Student: A tryptophan sits on one helix of our target, a ComN-like post-transcriptional regulator from Paenibacillaceae. What does the surface around it want from a nanobody?

The target: MAEEQIPVEEDDYEEDQARNDEEWDEAYMSRVIEELCISKAEEFRLLGYEQVTGADVWQCVSEPYIKTGMPRLHRIVNDILTLKITKFMNQMTLNAYKGIEF

The starting nanobody: QVQLVESGGGLVQAGGSLRLSCAASGRTFDINVMGWFRRAPGKEREFVATIRLIEGDTFYTDSVKGRFTISRDHAKNTVSLQMNSLRPEDTAVYYCAAARGAYGTPDEELYDYWGQGTRVTVSA

Computed backbone of the complex, before any changes:
Amino acid sequence: MAEEQIPVEEDDYEEDQARNDEEWDEAYMSRVIEELCISKAEEFRLLGYEQVTGADVWQCVSEPYIKTGMPRLHRIVNDILTLKITKFMNQMTLNAYKGIEF
Amino acid sequence: QVQLVESGGGLVQAGGSLRLSCAASGRTFDINVMGWFRRAPGKEREFVATIRLIEGDTFYTDSVKGRFTISRDHAKNTVSLQMNSLRPEDTAVYYCAAARGAYGTPDEELYDYWGQGTRVTVSA
């Protein structure tokens, strides 16, 4: 939830909190995560892995979060930006061996 | 766990329009695909449309192409199905479904989460 009108964590009416106003809502986080995952997938495609999508990147990055919960956005950003192709390919290889694709 | 709740069903005349919405709640961050299926009276449930949430690409069954549009709303956790030019044969219970896999699929067995359904009735 969001702020296209912005309520959220603490609020419009209470947006007297100047520091709180910049951040954190689900729509903003989702947009940042999606753009970074798409960008990381483009990076991997430039390295020769032509079928990689942003969803593949997100699936890889977010798997630990299933047990721990979503961390703060800064940690998610770092996890996406520092994802190495070798770790990604190991994870995708395991998924393809066990999973189903179309 | 993820819960899906559909809304927007109802009665409409042939040629009319409806917009269905599906809201996801719970631990939704690992969902990559959302879609719609439908079950007409006396028939098996069939695929209608799916969207990959990050890439935004969509897939439709042939009978609804050009009439139905699946889209993501302002929040990542919500998708909608705009149904235009409705026909009596579109009468069905419409179910929202979501999958953790990264690829859209017409195969209902590959969807991990399901809503309870919302009824759409199109009168002649």

Tutor: The structures and binding effects here are all predictions, so experiments might disagree. Mutations are always in the binder, and numbering is sequential along each chain, with no antibody scheme. Each design is compared with the template, the best one so far.

Student: The start has no reliable pose, so its contacts are unknown. True or false: E55D, in CDR2, weakens binding.

Tutor: True, it is predicted to be weaker. The pose stays uncertain, so no contact explains why.

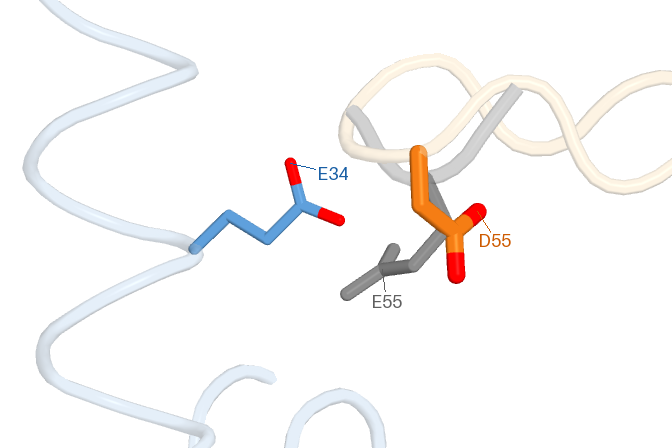
E55D near target E34, with the old side chain gray, the new one orange and target residues blue. Here and below, any dashes link polar atoms that lie close in one sampled model; the discussion ignores those that don't recur across predictions.

Student: If E55D were paired with D30I in CDR1, would binding suffer?

Tutor: Yes, predicted binding suffers, again without a pose worth interpreting.

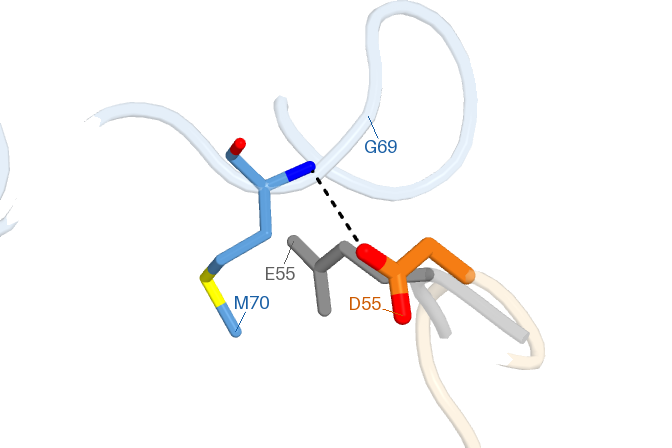
E55D, from D30I/E55D, with target G69 and M70.

Student: Does F29T/T105M, changing CDR1 and CDR3, bind more tightly than the start?

Tutor: No, it is expected to bind less tightly. Its placement is unresolved, and neither mutation can be blamed alone.

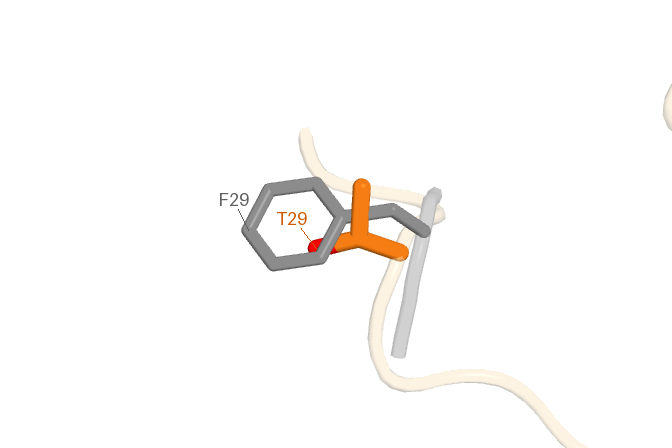
F29T, with no target residue near enough to draw.

Student: Would F29W help or hurt?

Tutor: It is predicted to help, and becomes the template. A pose now emerges in which binder W29 makes a backbone hydrogen bond to target W58 and lies against W58, S62, Y65, I66 and M70. The larger ring probably covers this mostly hydrophobic patch better.

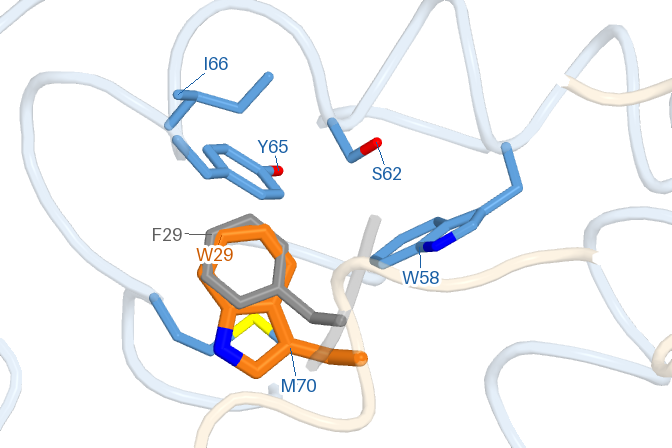
F29W with target W58, S62, Y65, I66 and M70.

Student: In that pose, binder E55 rests on target T53 and hydrogen-bonds to the backbone of G54 and A55. Should E55D bind worse than this template?

Tutor: Yes, far worse by prediction, and the pose becomes unreliable. Target G54 and A55 begin a helix, where exposed backbone NH groups welcome a carboxylate. Aspartate, one carbon shorter, may not reach them.

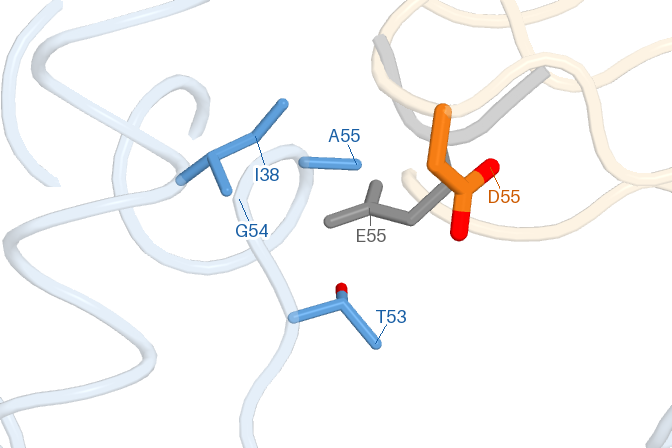
E55D overlaid on the template's pose, with target I38, T53, G54 and A55.

Student: E55N/G104F replaces that same glutamate and a CDR3 glycine that grazes target I100 and F102. Good idea or bad?

Tutor: Bad, as computed binding drops sharply. There is no dependable pose, and the two effects can't be separated.

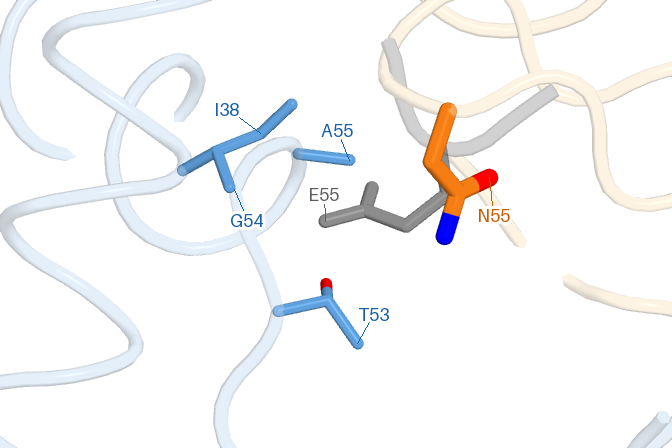
E55N overlaid on the template's pose, with target I38, T53, G54 and A55.

Student: Binder Y103, in CDR3, leans on target Y97. True or false: Y103R weakens binding.

Tutor: False, predicted binding strengthens, and the template takes it on. R103 forms a salt bridge with target D56 and a hydrogen bond to the backbone of target Q51. That charge pairing seems worth more than the aromatic contact.

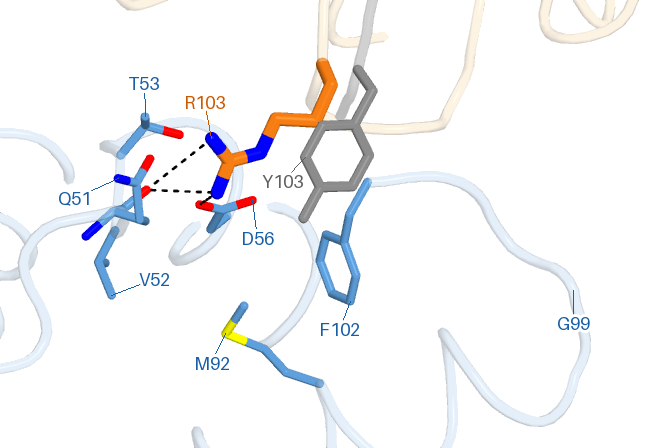
Y103R with target Q51, V52, T53, D56, M92, G99 and F102.

Student: Binder D30 only brushes target I66. If D30I were made alone, would binding suffer?

Tutor: No, modelled binding improves, so it is kept. I30 still only brushes I66, leaving the gain unexplained by contacts. Removing a charge beside a hydrophobic patch on an acidic target might help.

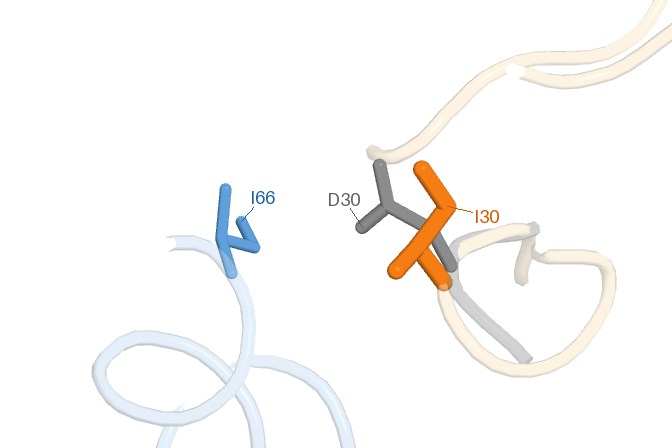
D30I with target I66.

Student: Binder I54, in CDR2, nestles among target E34, I38, G54, A55 and W58. Does I54V bind more tightly than the template?

Tutor: No, less tightly in the prediction. Valine keeps the other contacts but loses target W58, and binder N32 comes away from target A55. Isoleucine's extra carbon apparently helps fill this space.

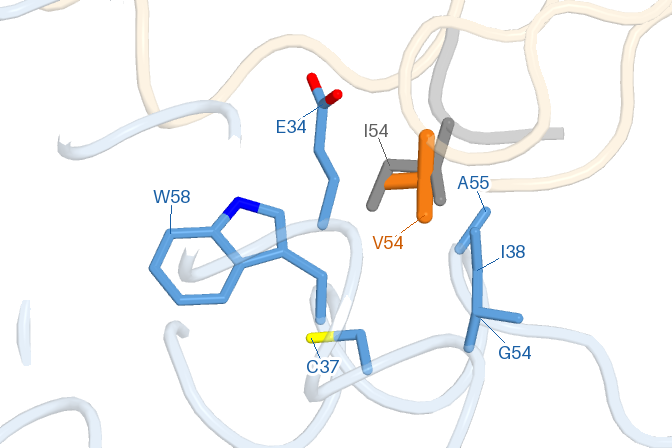
I54V with target E34, C37, I38, G54, A55 and W58.

Student: Binder W29 now lies against target W58, Y65 and M70, while R100 in CDR3 skims target Q59 and I66. Would W29Q/R100E help or hurt?

Tutor: It is predicted to hurt badly. Q29 keeps the backbone hydrogen bond and the M70 contact but loses the packing on both target aromatics. E100 skims only Q59, although binder I30 settles onto target I66. Losing the ring is a plausible cause, but the charge reversal may contribute.

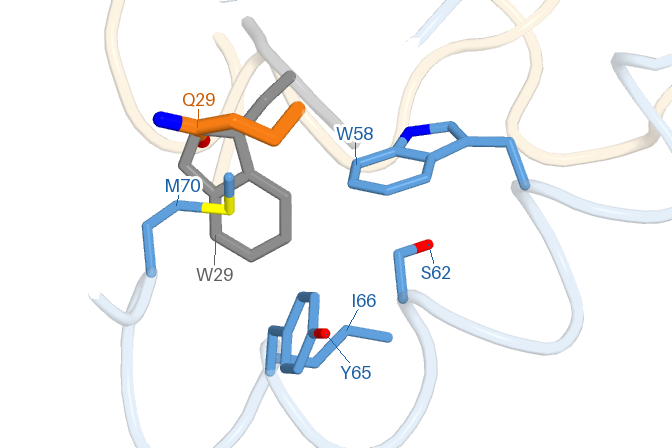
W29Q with target W58, S62, Y65, I66 and M70.

Student: Binder E55 still holds the backbone of target G54 and A55. Should E55N alone bind worse than the template?

Tutor: Yes, it should bind far worse, and no trustworthy pose is predicted. Asparagine is neutral, but aspartate keeps the charge and also loses, so short reach is the likelier shared problem.

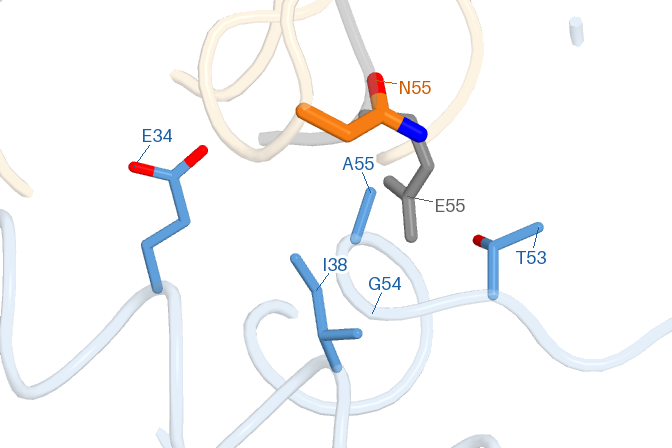
E55N with target E34, I38, T53, G54 and A55.

Student: In CDR3, G104 now grazes target E101, and L110 grazes target K98 and G99. G104L/L110E: good idea or bad?

Tutor: Good, predicted affinity rises, and both join the template. Neither new residue touches the target steadily. Binder R52 gains packing on target T53, while binder A102 and R103 lose theirs on target Q59 and F102, respectively. The loop may settle differently, but the contacts give no clear reason, and neither mutation earns sole credit.

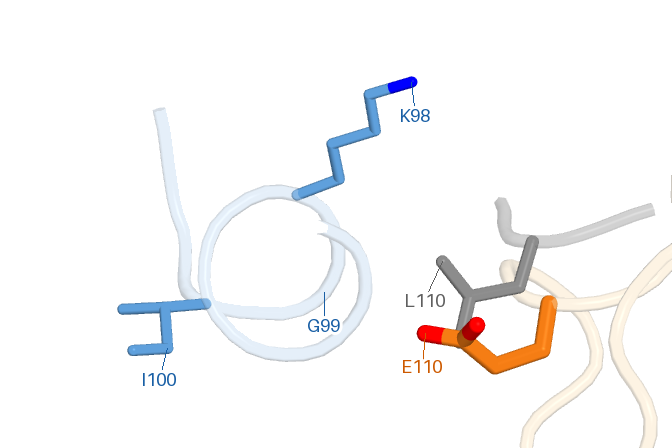
L110E with target K98, G99 and I100.

Student: Binder R52, in CDR2, lies across target T53 and A55. True or false: R52S weakens binding.

Tutor: True, the predicted loss is large. Serine makes no lasting contact, and binder W29 picking up target G69 doesn't compensate. Arginine's long side chain probably covers the start of the helix in a way serine cannot.

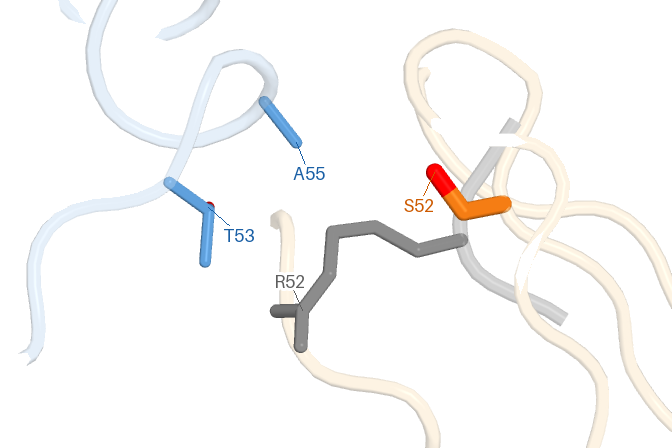
R52S with target T53 and A55.

Student: Binder A102, in CDR3, sits against target A55 and D56, with a backbone hydrogen bond to Q59. If A102Y were made, would binding suffer?

Tutor: Yes, computed binding suffers greatly, and the pose is no longer dependable. A space that suits a methyl group likely has no room for a ring.

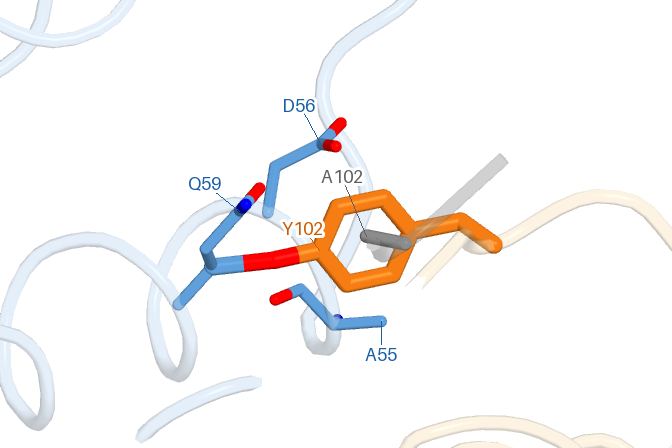
A102Y with target A55, D56 and Q59.

Student: R52I/R100S replaces the arginine on target T53 and A55, plus the one skimming target Q59, E63 and I66. Does it bind more tightly?

Tutor: No, it is expected to bind far less tightly. I52 hardly reaches target A55, though S100 gains a backbone hydrogen bond to target Q59. Binder N32 and A102 lose their packing on target A55 and D56, respectively. This fits a need for length at binder position 52, but removing two positive charges could matter too.

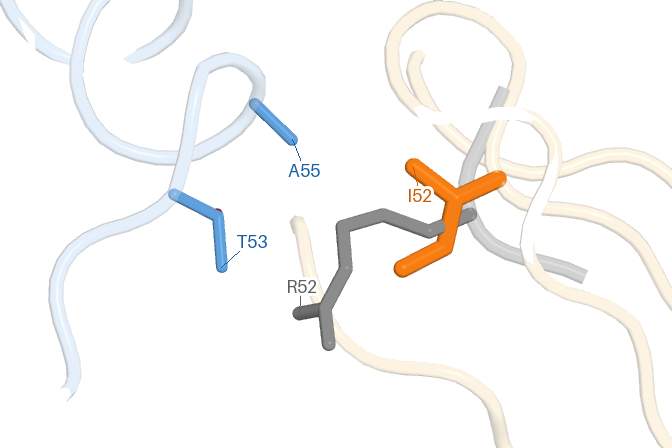
R52I with target T53 and A55.

Student: In this template, binder E55 rests on target T53 and G54 and keeps its hydrogen bonds to the backbone. Would E55D help or hurt here?

Tutor: It hurts predicted binding severely and leaves the pose uncertain. The gains elsewhere apparently can't make up for the shorter reach.

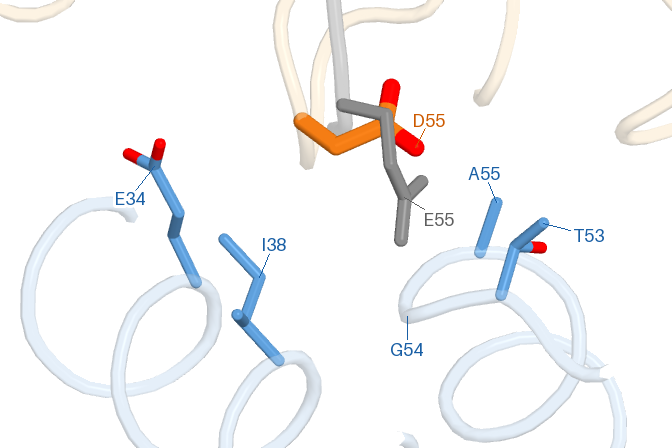
E55D with target E34, I38, T53, G54 and A55.

Student: Which design ranks best overall?

Tutor: The one carrying F29W/D30I/Y103R/G104L/L110E. It is predicted to bind far better than the start, with a confidently modelled interface.

Its sequence: QVQLVESGGGLVQAGGSLRLSCAASGRTWIINVMGWFRRAPGKEREFVATIRLIEGDTFYTDSVKGRFTISRDHAKNTVSLQMNSLRPEDTAVYYCAAARGARLTPDEEEYDYWGQGTRVTVSA

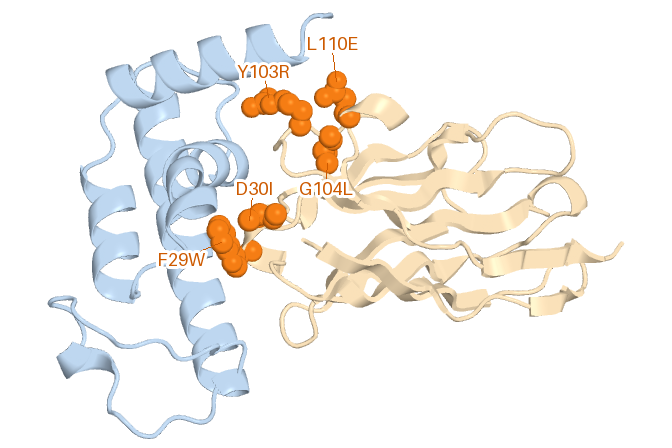
The final complex, with the target pale blue, the binder pale orange and side chains that differ from the start as orange spheres.

Student: So what does this target want from a binder?

Tutor: The predictions favor tryptophan at binder position 29, for the patch running from target W58 to M70, and isoleucine at 54, reaching target I38 and W58. Around target T53, G54 and A55, they favor two long side chains, glutamate at binder position 55 and arginine at 52. In CDR3, they favor a small residue at 102 and arginine at 103, paired with target D56.

The modelled interface also has binder R27 on target I66, binder N32 on target A55, and framework R72 and H74 bonding to target E34, though no design varies them. Binder I30 and the L104/E110 pair are favored for less clear reasons.

The predictions argue against shortening binder residues 52, 54 or 55 and against adding bulk at 102. Less certainly, since those designs carry second mutations, they argue against giving up the aromatic ring at 29.